The binder covers a mostly helical face of a hemerythrin-like metal-binding domain protein from Noviherbaspirillum, where hydrophobic side chains lie among polar and charged ones. It is a nanobody, and numbering runs sequentially along each chain. All structures and shifts in binding here come from computation, not experiment.

Target: MCITLTPDSTTLGIAFMDDAHDALHRKLDQFSALSDDAFASAFEELIENVRAHFAEEEQAMQAIDFAGTSCHRGQHVQALSALHHALQRIREGAIAEGREVIGLFSQWLNFHIGSMDAMLALVMRDVQAEKASCVAA

Starting design and first reference: QVQLVESGGGLVQPGGSLRLSCAASGSISRIAIMGWYRQAPGEQRESVASMSSYGRTYYADSVKGRFTISRDNAKNTVALQMNSLKPEDTAVYYCHALALSPRSLGYYWGQGTQVTVSS

The two are predicted to dock like this:
């Protein structure tokens, strides 16, 4: 199944994920209008927002003993590592490189949401539905 | 994953020239940045030059006017032409790339190639 890689949000039906993804897309959209002077501090905020969201997903994965945790977390680690290196480059004056990273990260995020996050969301909904069935009895 | 392989290092006299080459291979969706870092013994690794896929360049002040970076997007290669070499250019030179593979985003590094400038 091919999931779209467009910059529009992919709705997963899990509120904390959908809210965070919407907030990340809005923040990413702001970068094209930022001056070079404002770029570094905005990039630092992006990294923290990304880290916090990834931590929320990883907590959710742990709570349901998600089989895909290792692969999903691996993508999170790689993306954060790239963002941290990019911030170092921005602080050294390579702002144009930082702008390239924003575009590449936005493309990666859409893929990640439509693949890894979508699989996590499917499993989370199944677990929630099973718990609701048990409670109703 | 993405692998980077450098070539072209060696020993050269001051004032001489070398050309470094680097090729990226593996599962690559897009390479946004290719470039070069260097590290001399006991020093921190420093950025030397880089180029975006659109041709935008960066050069460290210490190499401006002497080094020229070039890139072939179709072949996923980057080269560094190093002219008027000085003893302080002696270092291990590392190719690096910012790339998107099908499922991951990352900075990738080559193994390094030694450049030695001595009389």
């Amino acid at each position: 199944m091919c999931i779209t890689l467009t910059p529009d949000s992919t709705t997963l039906g899990i509120a904390f994920m959908d809210d965070a993804h919407d907030a990340l897309h809005r923040k990413l959209d702001q970068f094209s209008a930022l001056s070079d002077d404002a770029f570094a501090s905005a990039f630092e905020e992006l990294i923290e927002n990304v880290r916090a969201h990834f931590a929320e997903e990883e907590q959710a994965m742990q709570a349901i003993d998600f089989a895909g945790t290792s692969c999903h977390r691996g993508q999170h680690v790689q993306a954060l590592s790239a963002l941290h290196h990019a911030l170092q480059r921005i602080r050294e004056g390579a702002i144009a490189e930082g702008r390239e990273v924003i575009g590449l990260f936005s493309q990666w995020l859409n893929f990640h949401i439509g693949s890894m996050d979508a699989m996590l969301a499917l499993v989370m909904r199944d677990v929630q539905a099973e718990k609701a069935s048990c409670v109703a009895a | 994953q993405v692998q980077l392989v450098e070539s072209g290092g060696g020993l050269v006299q001051p004032g001489g020239s070398l050309r470094l080459s680097c090729a990226a291979s593996g599962s690559i969706s897009r390479i946004a940045i290719m470039g070069w870092y260097r590290q001399a013994p006991g020093e921190q690794r420093e950025s030397v030059a880089s180029m975006s896929s659109y041709g935008r360049t960066y050069y460290a002040d210490s190499v401006k006017g002497r080094f020229t970076i070039s890139r072939d997007n179709a072949k996923n290669t980057v080269a560094l032409q190093m002219n008027s070499l000085k003893p302080e250019d002696t270092a291990v030179y590392y190719c690096h790339a910012l790339a998107l593979s099908p499922r991951s985003l990352g900075y990738y590094w080559g193994q390094g190639t030694q450049v030695t400038v001595s009389s």

Round 1 makes Ala99Tyr, Arg103Asn and Leu105Tyr in the binder's CDR3. Ala99 grazes target Leu104, Arg103 contacts target Gln75 and Phe111, and Leu105 sits among target Ala82, Leu104, Phe105 and Trp108. Against the reference, predicted binding is judged far worse. No reliable pose emerges. A hydroxyl may suit that hydrophobic pocket poorly, but the edits cannot be separated.

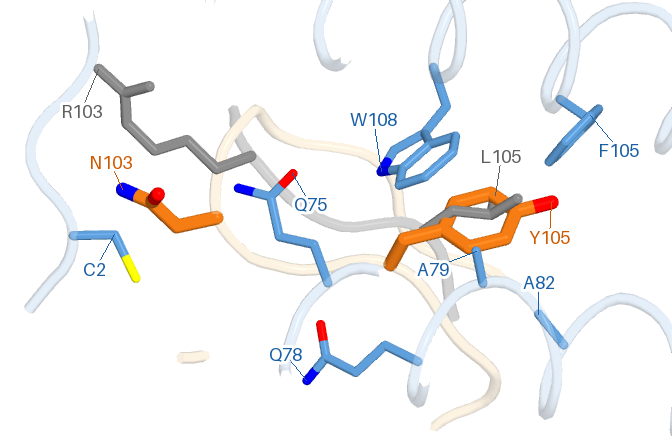
Leu105Tyr and Arg103Asn (old side chains gray, new orange) with target Gln75, Ala82, Phe105 and Trp108 (blue). Here and below, any dashes link polar atoms that lie close in one sampled model; only those that persist from model to model count as bonds in the text.

Round 2 pairs Tyr58Phe in CDR2 with Leu100Gln in CDR3. Tyr58 brushes target Arg89, while Leu100 lies against target Leu104, Gln107 and Trp108. The modelled complex holds far less tightly than the reference. Its geometry is uncertain, and a polar amide on a greasy patch is one plausible cause.

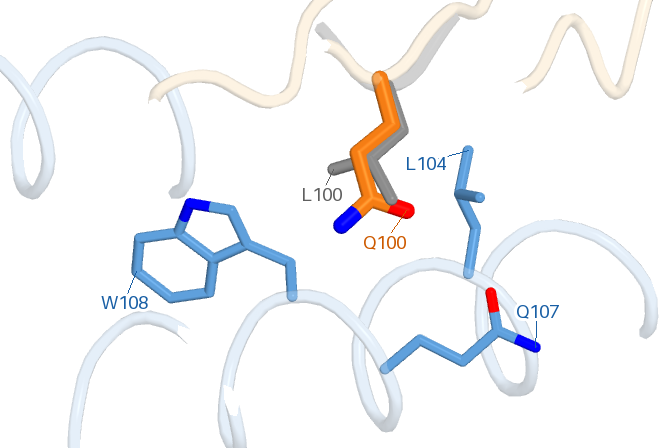
Leu100Gln with target Leu104, Gln107 and Trp108.

Round 3 tries Ser50Asn in CDR2 with Leu105Phe. Ser50 just reaches target Arg89 and Glu97, and Leu105 occupies the hydrophobic pocket. The binder ends up binding better in the prediction, and both edits enter the reference. Binder Phe105 keeps leucine's contacts and adds target Ala79, Leu83 and Val101, while binder Tyr54 gains a hydrogen bond to target Glu100. Asn50 remains marginal, so fuller filling of the pocket is the likelier explanation, though it is not tested alone.

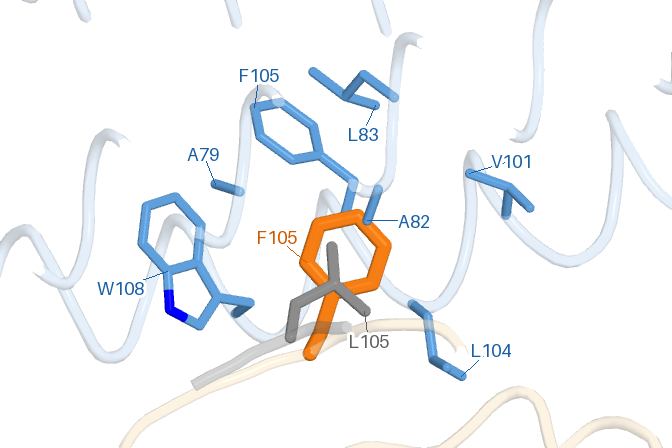
Leu105Phe with target Ala79, Leu83, Val101, Phe105 and Trp108.

Round 4 combines Arg30Leu in CDR1 with Gly106Ala in CDR3. Arg30 hydrogen-bonds to target Gln107, and Gly106 skims target Ala82. Computed binding comes out far worse than the reference's. Leucine cannot make that hydrogen bond, but without a dependable pose the cause stays open.

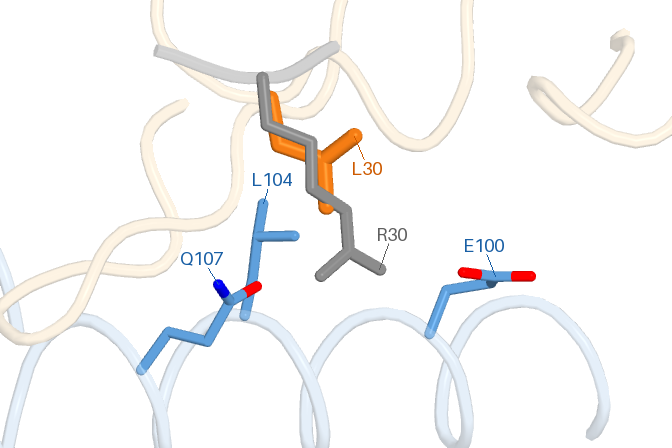
Arg30Leu, overlaid on the earlier pose, with target Leu104 and Gln107.

Round 5 makes Arg30Asp and, in CDR3, Leu98Val. Arg30 bonds to target Gln107, and Leu98 rests on target Glu100, Val101 and Leu104. The complex is predicted to be far weaker. No placement is convincing. Aspartate may be unwelcome near target Glu100, and valine may be too short.

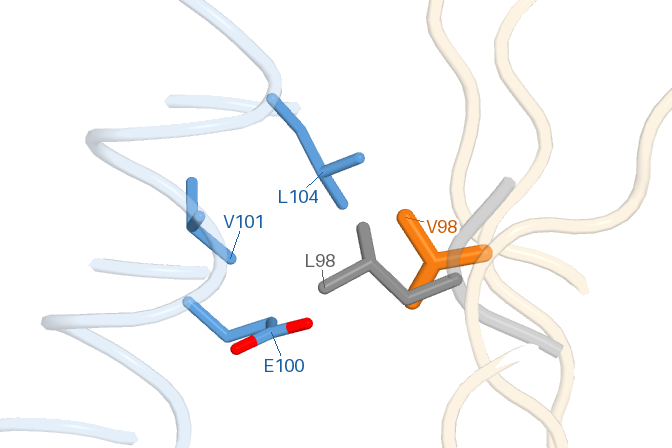
Leu98Val with target Glu100, Val101 and Leu104.

Round 6 repeats Leu98Val alongside Ile33Lys in CDR1, where isoleucine leans on target Glu97 and Glu100. The binder is expected to bind far worse. Lys33 forms a salt bridge with target Glu97 but sits near the like-charged target Arg89, and Val98 retains only target Leu104. CDR2 loses contacts too. Repulsion and thinner packing probably outweigh the bridge.

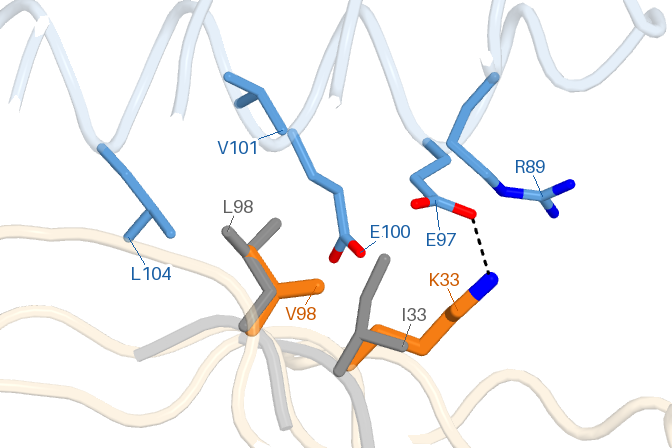
Leu98Val and Ile33Lys with target Arg89, Glu97, Val101 and Leu104.

Round 7 joins Leu98Ile, at the same site, to Tyr107Asn in CDR3. Tyr107 covers target Ala82, His85, Ala86 and Val101 and hydrogen-bonds to target Glu97. Predicted binding is judged worse. Ile98 keeps only target Val101, and Asn107 only target Ala82 and His85. New hydrogen bonds elsewhere apparently do not repay the lost packing.

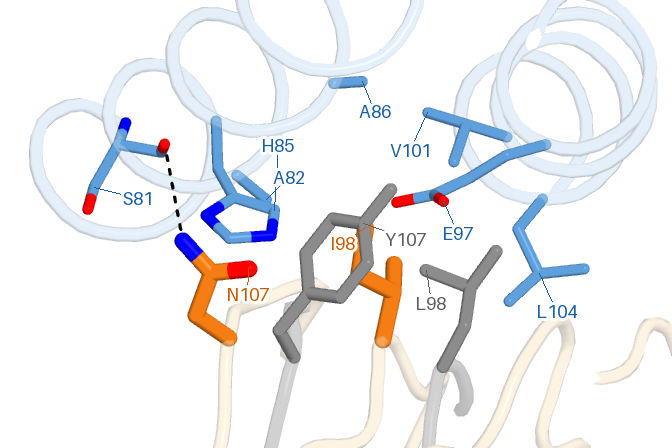
Tyr107Asn and Leu98Ile with target Ala82, His85, Glu97 and Val101.

Round 8 makes Tyr54Ser in CDR2 with Ser104Thr and Gly106Ala in CDR3. Tyr54 lies against target Glu100 and hydrogen-bonds to it, Ser104 grazes target Gln78 and Trp108, and Gly106 skims target Ala82. The modelled complex binds less tightly than the reference. Thr104 settles on target Gln78, but Ser54 hardly reaches target Glu100, so the missing ring may be the cost.

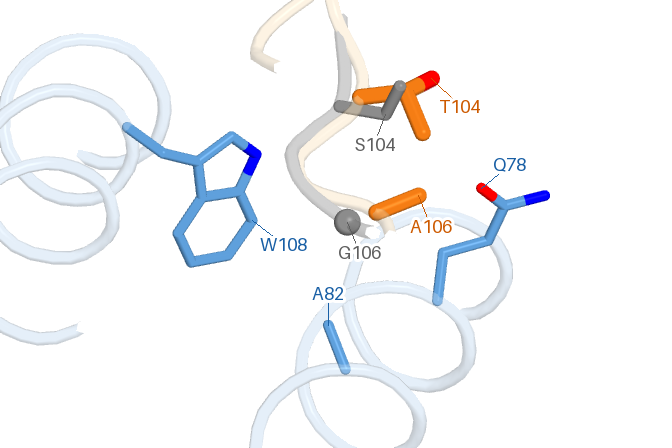
Ser104Thr and Gly106Ala with target Gln78, Ala82 and Trp108.

Round 9 tests Ser52Val alone, at a CDR2 serine that scarcely meets target Glu100. The binder ends up with better predicted binding and becomes the reference. Val52 nestles against target Ala96, Glu97 and Glu100. Binder Asn50 and Ser53 gain hydrogen bonds, while binder Tyr37 and Tyr54 each lose one. Glutamates have nonpolar stems, which may be why valine suits this acidic patch.

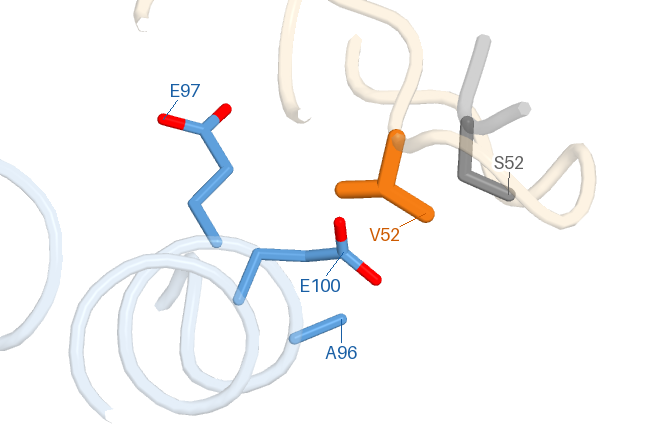
Ser52Val with target Ala96, Glu97 and Glu100.

Round 10 couples Arg30Leu with Arg56Thr in CDR2. Arg30 contacts target Leu104 and Gln107, and Arg56 rests on target Ala96. Computed binding is judged far worse. No trustworthy pose shows why, although both edits remove positive charge near acidic target residues.

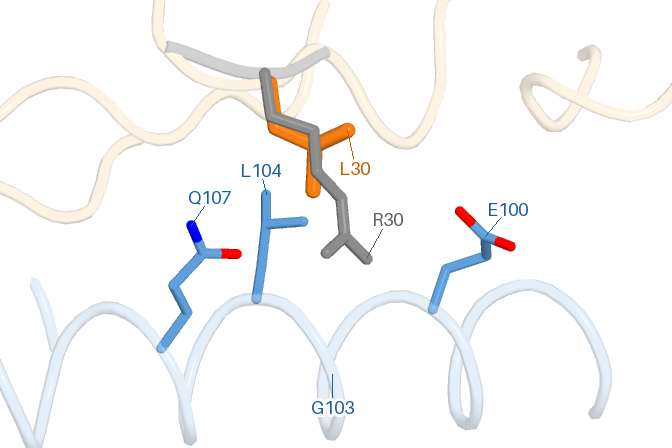
Arg30Leu, overlaid on the earlier pose, with target Glu100, Leu104 and Gln107.

Round 11 makes Leu100Ile and Phe105Asn, at two binder residues that both press on target Leu104 and Trp108. The complex is predicted to hold far less tightly. Its arrangement is unresolved. A small polar amide probably leaves the pocket underfilled, and isoleucine's share is unknown.

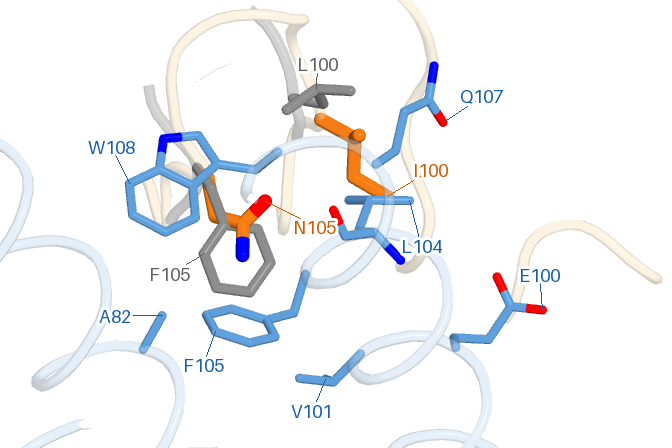
Phe105Asn and Leu100Ile, overlaid on the earlier pose, with target Ala82, Leu104 and Trp108.

Round 12 tries Phe105Tyr and Gly106Phe. Binder Phe105 fills the pocket, and Gly106 brushes target Gln78 and Ala82. The binder is expected to end up binding far worse. It finds no clear placement. Burying a hydroxyl or crowding a ring against the helix could each be responsible.

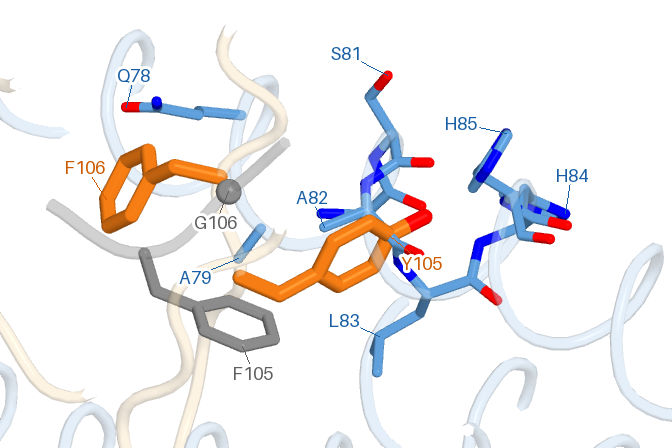
Phe105Tyr and Gly106Phe, overlaid on the earlier pose, with target Gln78, Ala79, Ala82 and Leu83.

Round 13 pairs Arg30Leu with Ser104Ile. Arg30 meets target Leu104 and Gln107, while Ser104 lightly touches target Gln78 and Trp108. Against the reference, predicted binding is worse. Leu30 stays on target Leu104 and Ile104 rests on target Gln78, but both binder Leu30 and Leu100 are now off target Gln107, which may explain the decline.

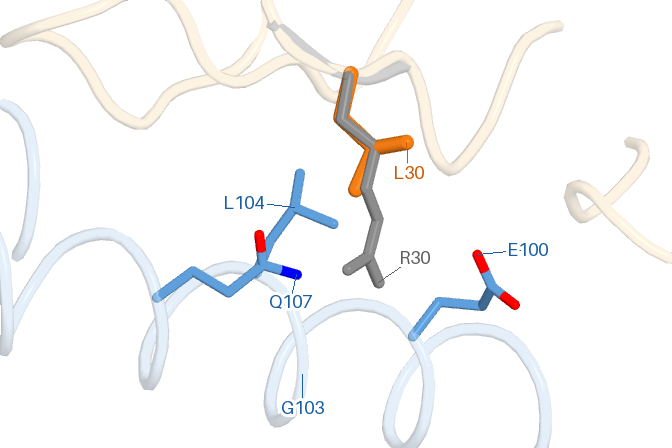
Arg30Leu with target Leu104 and Gln107.

Round 14 makes Ala32Val in CDR1 and Tyr107Pro. Ala32 lies against target Glu100 and Leu104, and Tyr107 against target Ala82 and His85. The computed complex is far weaker. With no credible pose, the reasons are guesses: proline removes an aromatic ring and constrains the backbone, and valine may crowd a snug site.

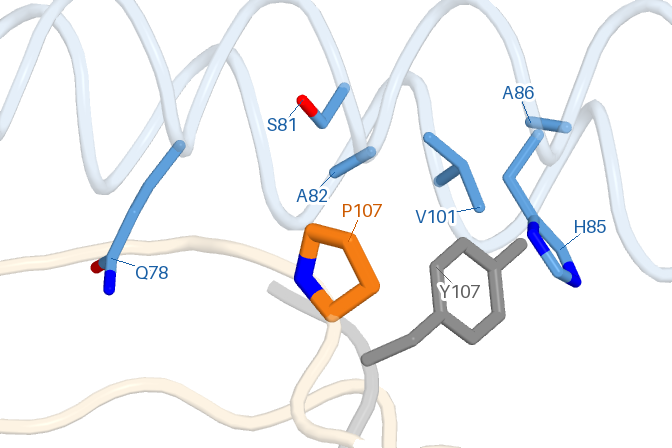
Tyr107Pro with target Ala82, His85 and Ala86.

Round 15 combines Asn50Ser, Arg103Ser and Gly106Ala. Asn50 hydrogen-bonds to target Glu97, Arg103 has a backbone hydrogen bond to target Gln75, and Gly106 grazes target Gln78 and Ala82. The binder is predicted to bind better, and all three edits carry forward. The restored Ser50 bonds to target Arg89 and Glu97, Ser103 keeps the backbone bond, and Ala106 sits against target Gln78. Binder Leu100 also reaches target Phe111. Small side chains seem to fit here, but no single edit can take the credit.

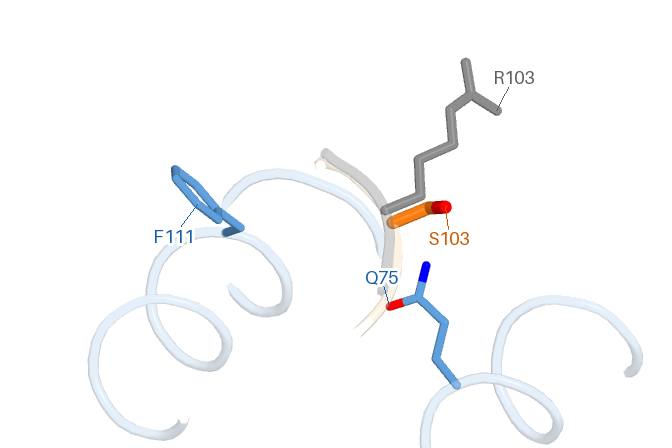
Arg103Ser with target Gln75 and Phe111.

Round 16 makes Ser29Val in CDR1, Arg30Leu and Ser104Thr. Ser29 has no lasting contact, Arg30 engages target Leu104 and Gln107, and Ser104 skims target Gln78 and Trp108. Predicted binding is judged about equivalent, and the reference stays. Val29 and Thr104 add no contacts, and Leu30 only brushes target Leu104. Gains at target His85 and Phe111 may offset losses at target Gln107 and Glu100. Arg30Leu is therefore not always costly.

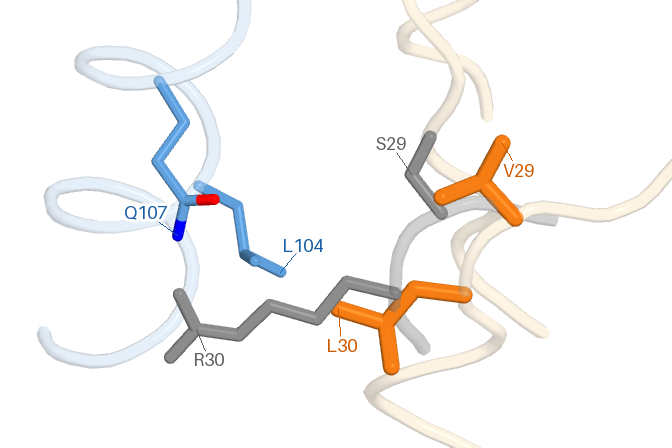
Arg30Leu and Ser29Val with target Leu104 and Gln107.

Round 17 tests Ala99Met alone, where alanine just reaches target Leu104. The modelled complex binds less tightly than the reference. Met99 finds no stable partner, binder Ala32 leaves target Glu100, and binder Tyr58 loses hydrogen bonds to the backbone of target Ile95 and Ala96. The added bulk may shift how the binder sits.

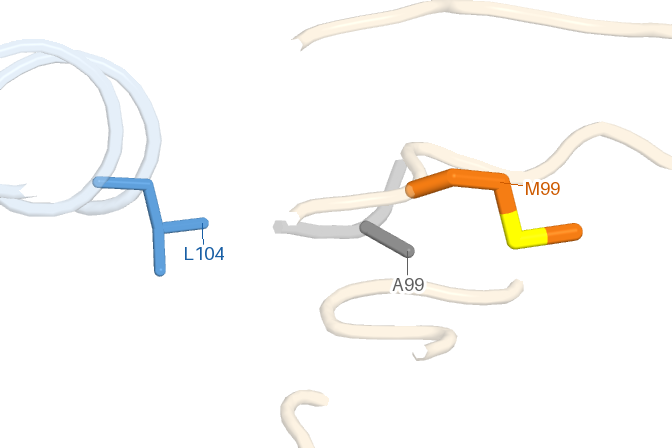
Ala99Met with target Leu104.

The best design comes from round 15. It differs from the start by Ser52Val, Arg103Ser, Leu105Phe and Gly106Ala, has a confidently modelled interface, and is predicted to bind far better.

Final design: QVQLVESGGGLVQPGGSLRLSCAASGSISRIAIMGWYRQAPGEQRESVASMVSYGRTYYADSVKGRFTISRDNAKNTVALQMNSLKPEDTAVYYCHALALSPSSFAYYWGQGTQVTVSS

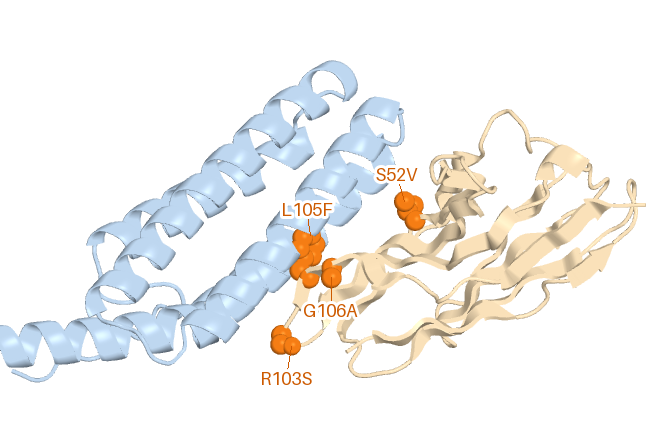
The final complex, with the target pale blue, the binder pale orange and side chains changed from the start as orange spheres.

The predictions favor a hydrophobic CDR3 core: binder Phe105 in the pocket lined by target Ala82, Val101 and Trp108, binder Leu98 and Leu100 around target Leu104, and binder Tyr107 over target His85. Near target Glu97 and Glu100, they favor packing from binder Ile33, Val52 and Tyr54, with hydrogen bonds from binder Ser50, Ser53 and Tyr58. Small side chains suit binder positions 99, 103 and 106, while binder Arg30 bonds to target Gln107 but appears replaceable in some settings.

On the binder, the predictions disfavor polar groups at 100 or 105, lysine at 33, beta-branched residues at 98, bulk at 99 or 106, and loss of the rings at 54 or 107. Only Ser52Val and Ala99Met are tested alone, so the other preferences are inferred from combined edits and modelled contacts.